Shaping a nanobody against a Lactobacillus PRD domain

A helical tyrosine, offering both a ring for packing and a hydroxyl for hydrogen bonding, marked the binding site on the target, a PRD domain-containing protein from Lactobacillus. The binder was a 115-residue nanobody.

Target sequence: MQITNLISGIISIIQFQYKLTLDTNSFNYSRFITHLRILLVRLLRNHPNPNQKLDPSLLSFMKIKYNKAYDTAERIATYLHSKMGWTLDSDDKFYLVLHIFRVTSRQEK

Starting binder: QVQLQESGGGLVQPGGSLRLSCAASGSTSDILFMGWYRQPPGKQREWVATIFFDGGTKYADSVKGRFAISRDNAKNTVYLQMNDLKPEDTAVYYCNANTSNSESWGQGTQVTVSS

Co-folded model of the target and the binder:
């Protein structure tokens, strides 16, 4: 399964959930694509997240504070599990939530 | 890359206050969140507080109500205001920043709360 096809699927999920088209020329979109490629390559290679393990209370906070982005990240996690058998850990979800929120938060005009 | 420099640590009596600063330089527009961790003597590093790119904040229960994290975007600097300090707050305090795919740490600043 090609990484590019998975990214296209992830982008489609976000655009459907937010009822918008992401601006592919934006800084936030470029950063999101970079994050996705790194995440997906790491998952393909079964490598651990190299960053400091996040406190569990931050994940609970994300679900409340960034609810729509959190729900979207859960749908993406289900998609990746369906396509590749991968399970996103809670830290990977945390970063994904923030990236989704960032890439979508300036598109509603 | 993002570089971080902490300052503002020192010796203070119980009940006193300190303000820590963390100046960020380099690719600072990429930062998703910044925060403070601390490492008490002989213990593992523990999370203290986080400030997100949209201004949202979250605190560890042990410091809630006594510490306040804030940001000055013009200076690319994050602050930790520490009030009502207790001996158990003694630690090396580290600033941390996270971007799209990387994590940066400062070298730490010592806070000692002792009579």
């Amino acid at each position: 399964m090609q990484i590019t096809n998975l990214i296209s699927g992830i982008i489609s999920i976000i655009q459907f959930q937010y009822k918008l088209t992401l601006d592919t020329n934006s800084f936030n979109y470029s950063r999101f694509i970079t994050h996705l490629r790194i995440l997906l390559v790491r998952l393909l290679r079964n490598h651990p997240n190299p960053n400091q393990k996040l406190d569990p209370s931050l994940l609970s906070f994300m679900k409340i504070k960034y609810n729509k982005a959190y729900d979207t990240a859960e749908r993406i996690a289900t998609y990746l599990h369906s396509k590749m058998g991968w399970t996103l850990d809670s830290d990977d979800k945390f970063y994904l939530v923030l990236h989704i929120f960032r890439v979508t938060s300036r598109q509603e005009k | 890359q993002v570089q971080l420099q902490e300052s503002g640590g020192g010796l203070v009596q119980p009940g006193g206050s300190l303000r820590l600063s963390c100046a960020a330089s380099g690719s600072t527009s990429d930062i998703l969140f910044m925060g403070w961790y601390r490492q008490p003597p002989g213990k593992q590093r523990e999370w203290v507080a986080t400030i997100f790119f949209d201004g949202g904040t979250k605190y560890a229960d042990s410091v809630k109500g006594r510490f306040a994290i804030s940001r000055d975007n013009a200076k690319n600097t994050v602050y930790l205001q520490m009030n009502d300090l207790k001996p158990e707050d003694t630690a090396v305090y580290y600033c941390n920043a996270n971007t799209s795919n990387s994590e940066s740490w400062g070298q730490g600043t010592q806070v000692t709360v002792s009579s």

All structures and outcomes here came from computation, and none was confirmed by experiment. Numbering runs sequentially along each chain, without an antibody scheme. Every swap was made in the binder and judged against the working design, the best one so far.

Step 1. The swaps were D to E at position 30 (CDR1) and F to L at position 53 (CDR2). D30 had formed a salt bridge with target R31, and F53 had touched target F101 and R102. With both introduced, predicted affinity fell. The binder sat differently, with E30 lacking a steady partner and L53 meeting target T34, so neither swap could be blamed alone.

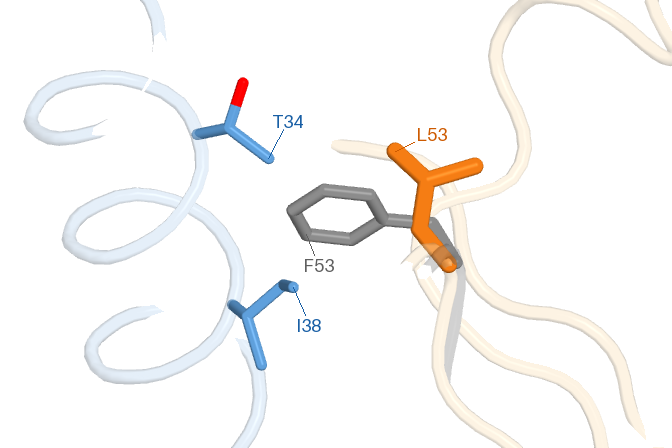
F to L at position 53 near target T34 and I38, with the old binder laid onto the new pose (old side chain gray, new orange, target residues blue). Each close-up shows one of several predicted models, with close polar atoms joined by dashes; the text counts only contacts that most of the models share.

Step 2. L to F at position 32 replaced a CDR1 leucine lying against target L98, H99 and R102. What it produced was much weaker predicted binding. The ring kept those neighbors, but binder Y37 lost target Q52 and binder E103 lost target N51. The added bulk may have shifted the binder.

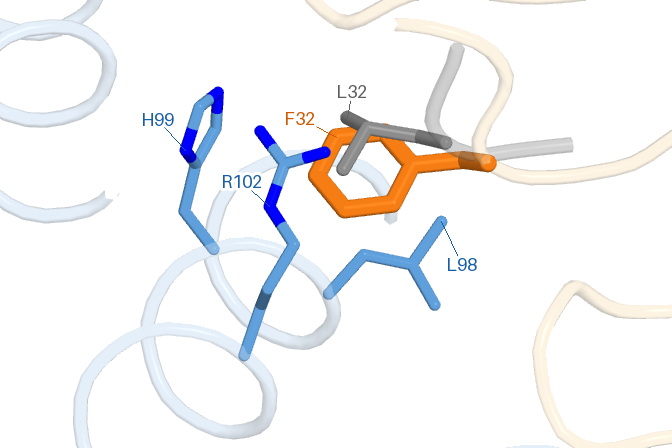
L to F at position 32, beside target L98, H99 and R102.

Step 3. F to I at position 52 (CDR2) came with N to Y at position 101 (CDR3). F52 had touched target F61, M62, F94 and L98, and N101 target I38. The variant showed better predicted binding and became the working design. I52 traded target F94 for Y66, Y101 added target T34, and binder T50 reached target L58. A closer nonpolar fit was plausible, though the credit could not be divided.

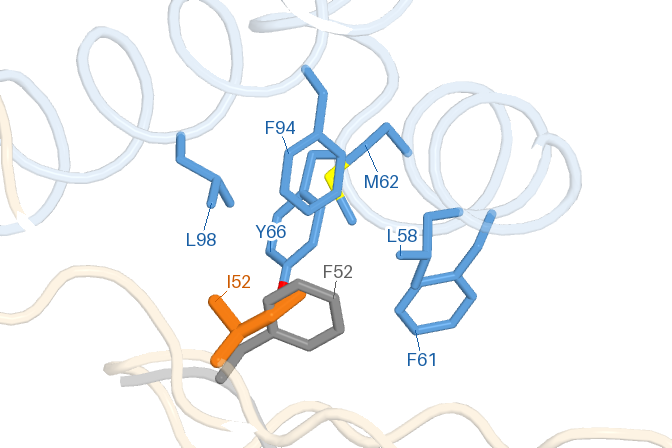
F to I at position 52, among target F61, M62, Y66, F94 and L98.

Step 4. I to F at position 52 was paired with K to A at position 58 (CDR2). I52 had met target F61, M62, Y66 and L98, and K58 target L58 and F61. When the binder took on both, its predicted engagement was severely impaired. F52 exchanged target Y66 for L58 and F94, while A58 kept only target F61. The returning ring, the shortened side chain or both may have spoiled the fit.

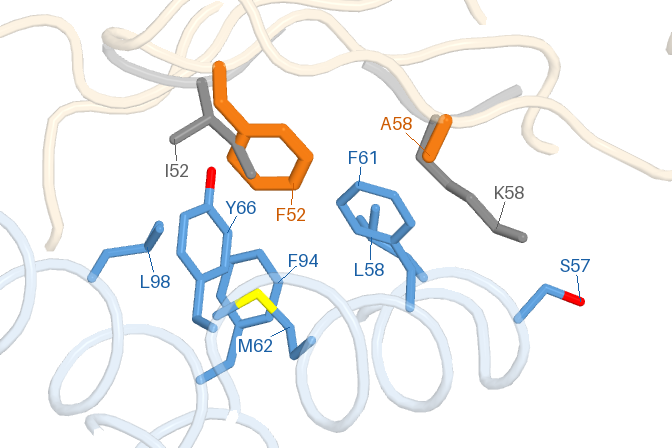
I to F at position 52 and K to A at position 58, near target L58, F61 and F94.

Step 5. F to L at position 53, now alone, removed a ring resting on target L98, F101 and R102. This binder was predicted to grip the target worse. L53 retained only R102, and binder D54 lost its hydrogen bond to target Y66. The broad ring probably both covered the surface and positioned its neighbor.

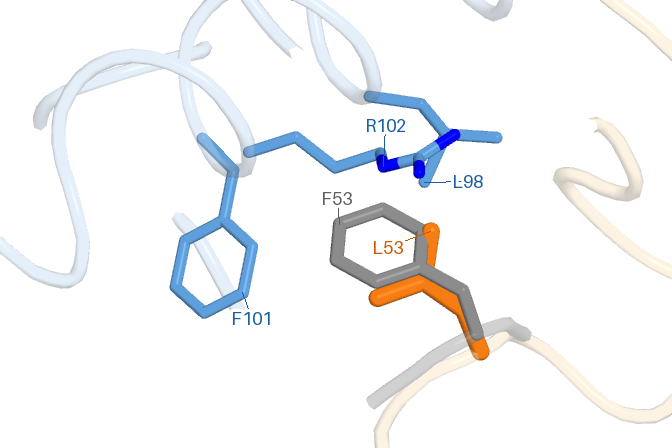
F to L at position 53, beside target L98, F101 and R102.

Step 6. F to N at position 33 altered a CDR1 residue nestled among target L54, F94, Y95 and L98. Predicted binding worsened sharply. N33 made only a hydrogen bond to Y95, apparently a poor exchange for burying a ring in a hydrophobic patch.

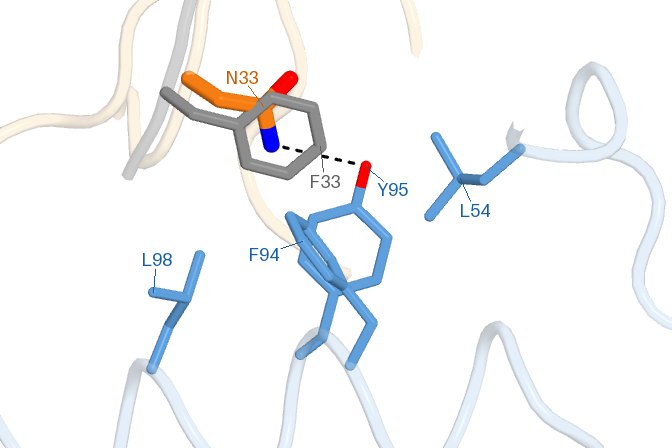
F to N at position 33, among target L54, F94, Y95 and L98.

Step 7. K to Y at position 58 replaced the lysine lying along target L58 and F61. With it introduced, predicted affinity held about steady, and the swap was not kept. Y58 added target M62, but binder T50 lost target L58 and binder I52 lost target F61, so gains and losses may have canceled.

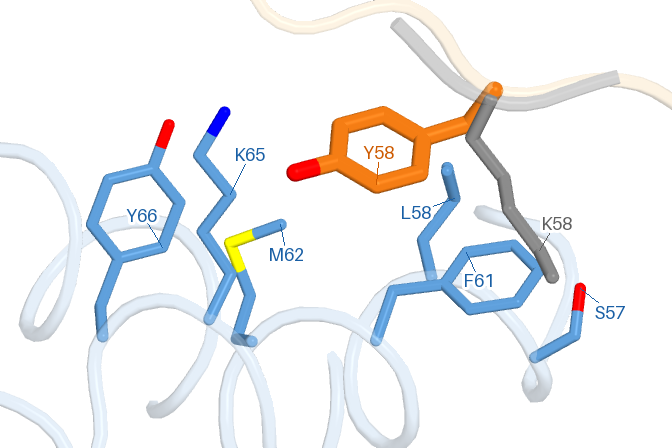
K to Y at position 58, near target L58, F61 and M62.

Step 8. The swaps were S to T at position 29 (CDR1), D to R at position 54 (CDR2) and S to D at position 100 (CDR3). S29 had hydrogen bonded through backbone to target R102, D54 had bonded to target Y66, and S100 to target H35 and H99. What they produced was far weaker predicted binding, with no reliable placement of the binder. Disrupted polar contacts were a possible cause, but no swap was isolated.

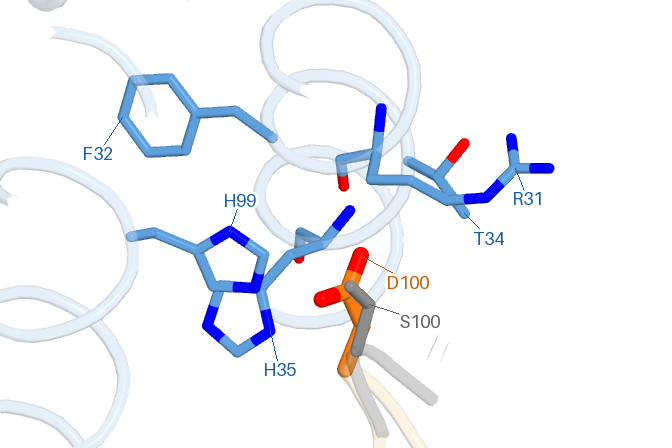
S to D at position 100, laid onto the earlier pose near target R31, H35 and H99.

Step 9. N to E at position 98 accompanied Y to F at position 101, both in CDR3. N98 had hydrogen bonded to target Y95, and Y101 had touched target T34 and I38. The variant showed much poorer predicted binding. Yet those contacts survived, and E98 added a bond to target N51, so the contacts did not explain the loss.

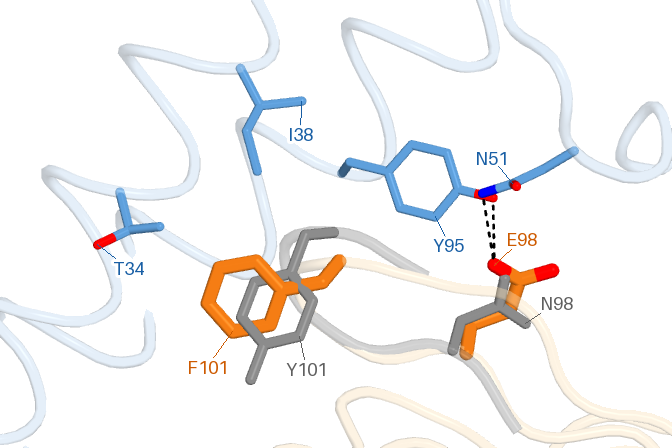
N to E at position 98 and Y to F at position 101, near target T34, I38, N51 and Y95.

Step 10. F to K at position 53 put a charge where the ring had met target L98, F101 and R102. Predicted engagement was badly impaired, and no dependable pose emerged. Lysine probably lost the ring's packing, as leucine had, and may also have been repelled by R102.

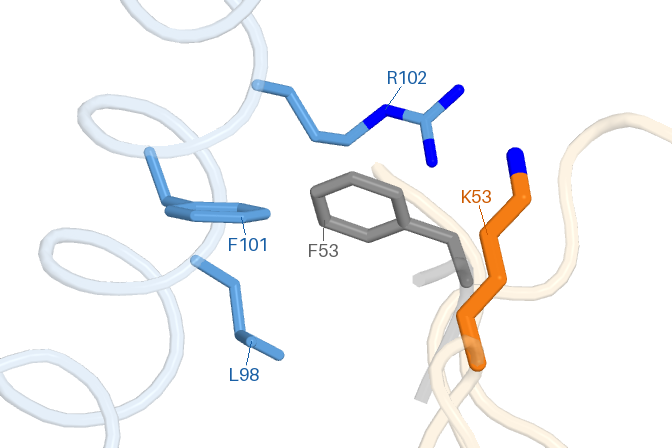
F to K at position 53, beside target L98, F101 and R102.

Step 11. The swaps were S to D at position 29, F to P at position 33 and E to I at position 103 (CDR3). S29 had touched target F27 and R102, F33 the patch around target Y95, and E103 target N51 and Q52. This binder was predicted to grip far worse, and its placement was uncertain. Losing the ring at 33 was a likely contributor, given step 6.

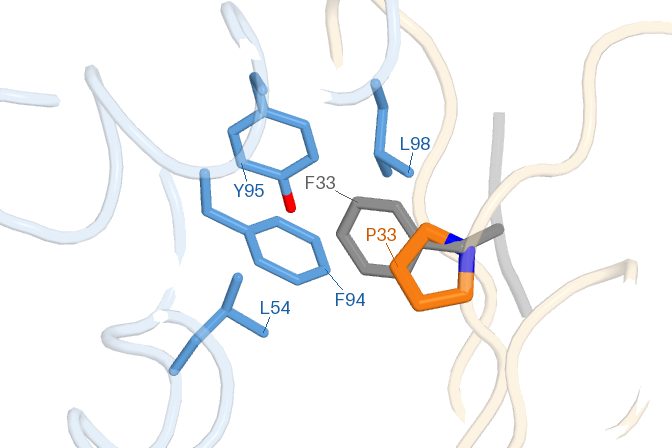
F to P at position 33, among target L54, F94, Y95 and L98.

Step 12. G to R at position 56 changed a CDR2 glycine that only grazed target K65. Predicted binding worsened greatly, leaving no trustworthy pose. A long, positive side chain may have been crowded there or repelled by K65.

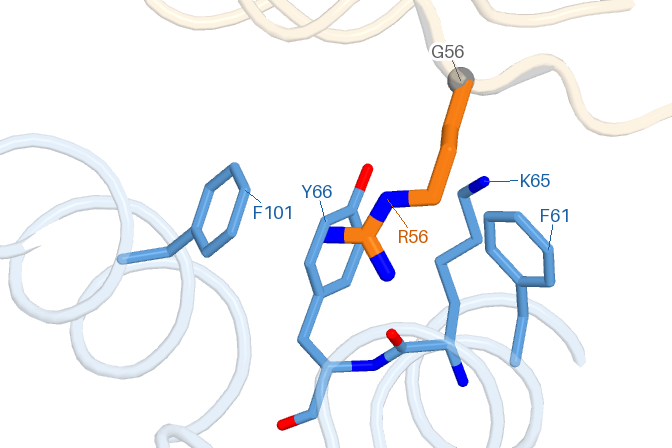
G to R at position 56, laid onto the earlier pose near target F61, K65 and Y66.

Step 13. L to S at position 32 came with S to Q at position 100. L32 had touched target H99 and R102, and S100 had bonded to target H35 and H99. With both introduced, predicted affinity fell steeply, and the binder could not be placed with confidence. Lost packing at 32 or crowding at 100 could have been responsible.

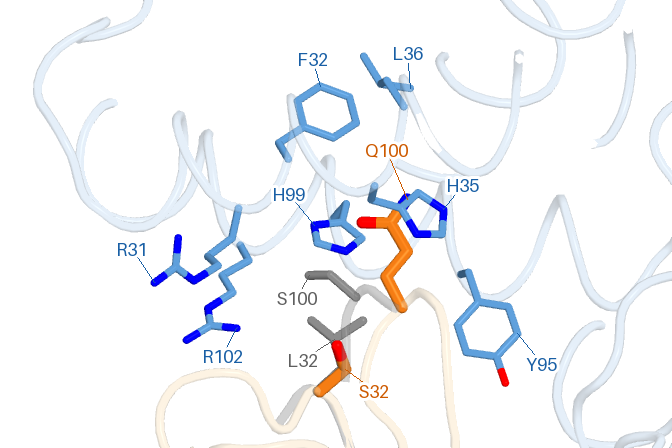
L to S at position 32 and S to Q at position 100, laid onto the earlier pose near target H35, H99 and R102.

Step 14. K to V at position 58 again replaced the lysine against target L58 and F61. It produced tighter predicted binding and entered the working design. V58 kept both partners, binder D30 gained a salt bridge to target R102 and binder L32 reached target L98, although binder S100 lost its bond to target H99. Valine seemed to suit this nonpolar surface, offering more to pack than alanine without tyrosine's bulk.

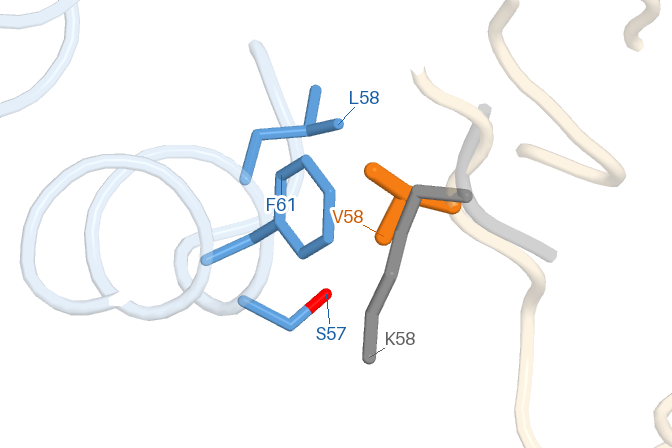
K to V at position 58, beside target S57, L58 and F61.

Step 15. F to P at position 33, this time alone, removed the ring from target L54, F94, Y95 and L98. The variant showed far poorer predicted binding. P33 reached only Y95 and L98, and binder D30, L32 and S100 also lost contacts. Proline probably underfilled the patch and may have bent CDR1.

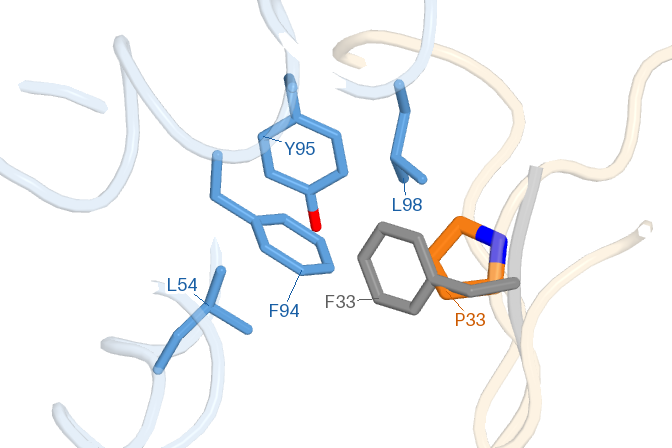
F to P at position 33, with target L54, F94, Y95 and L98.

Step 16. The swaps were S to R at position 29, G to A at position 56 and T to L at position 99 (CDR3). S29 had only brushed target F27 and R102, G56 target Y66, and T99 target Y95. Predicted engagement was enhanced, and all three joined the working design. R29 lay against target F27 and bonded through backbone to R102, A56 met target F61, and L99 skimmed target H99. The added packing may have helped, but no single swap could be credited.

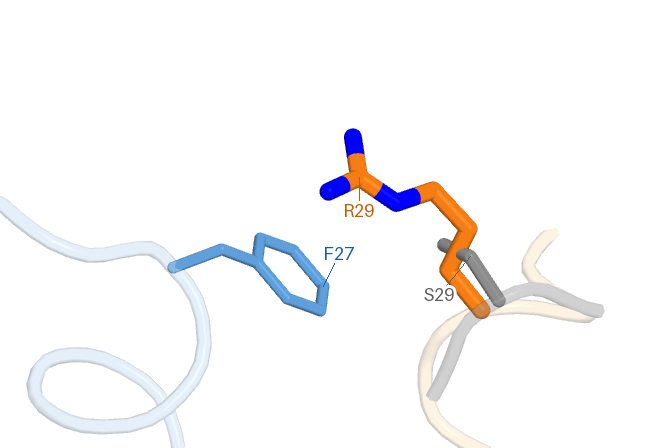
S to R at position 29, beside target F27.

Step 17. The swaps were R to S at position 29, Y to D at position 101 and E to Q at position 103. R29 had contacted target F27 and R102, Y101 target I38, and E103 target N51 and Q52. This binder was predicted to grip about the same, so the working design stayed. S29 kept F27, and Q103 kept N51 and the backbone bond to Q52. New salt bridges, from D101 to target R31 and binder D30 to target R102, perhaps offset the lost contacts.

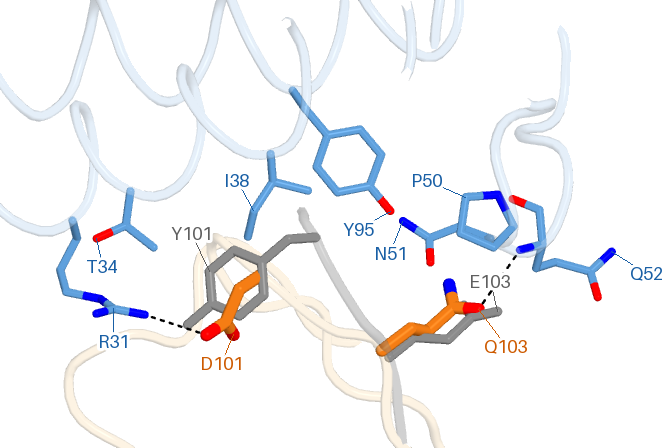
Y to D at position 101 and E to Q at position 103, near target R31, I38, N51 and Q52.

The best design came from step 16 and carried R29, I52, A56, V58, L99 and Y101. It was predicted to bind far better than the start, with a confidently modelled interface.

Final binder: QVQLQESGGGLVQPGGSLRLSCAASGSTRDILFMGWYRQPPGKQREWVATIIFDGATVYADSVKGRFAISRDNAKNTVYLQMNDLKPEDTAVYYCNANLSYSESWGQGTQVTVSS

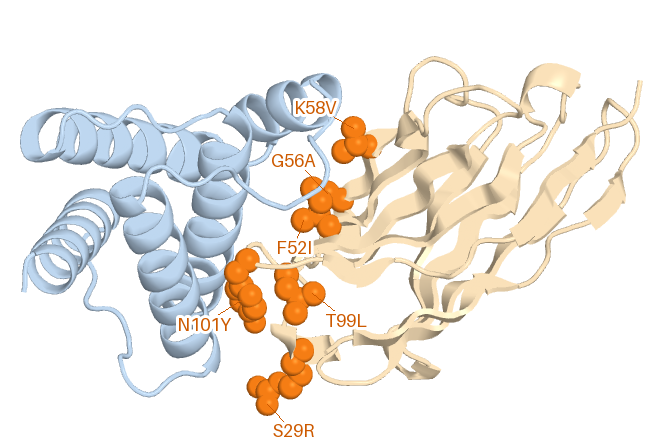
The final complex, with the target pale blue, the binder pale orange and the side chains changed from the start as orange spheres.

The predictions favored a hydrophobic core of closely fitted side chains. They called for phenylalanine at binder position 33, against target L54, F94, Y95 and L98, and at 53, against target L98, F101 and R102. Leucine suited 32 and valine suited 58. Isoleucine at 52 and alanine at 56, both beside target F61, were favored only alongside other swaps.

Around that core, the favored design kept polar pairs: binder D30 with target R31, D54 with target Y66, N98 with target Y95, and S100 with target H35 and H99. None was tested alone. Positions 29, 101 and 103 tolerated at least one joint change. The predictions argued against losing either core ring, enlarging 32 to phenylalanine, or placing a long positive side chain at 53 or 56.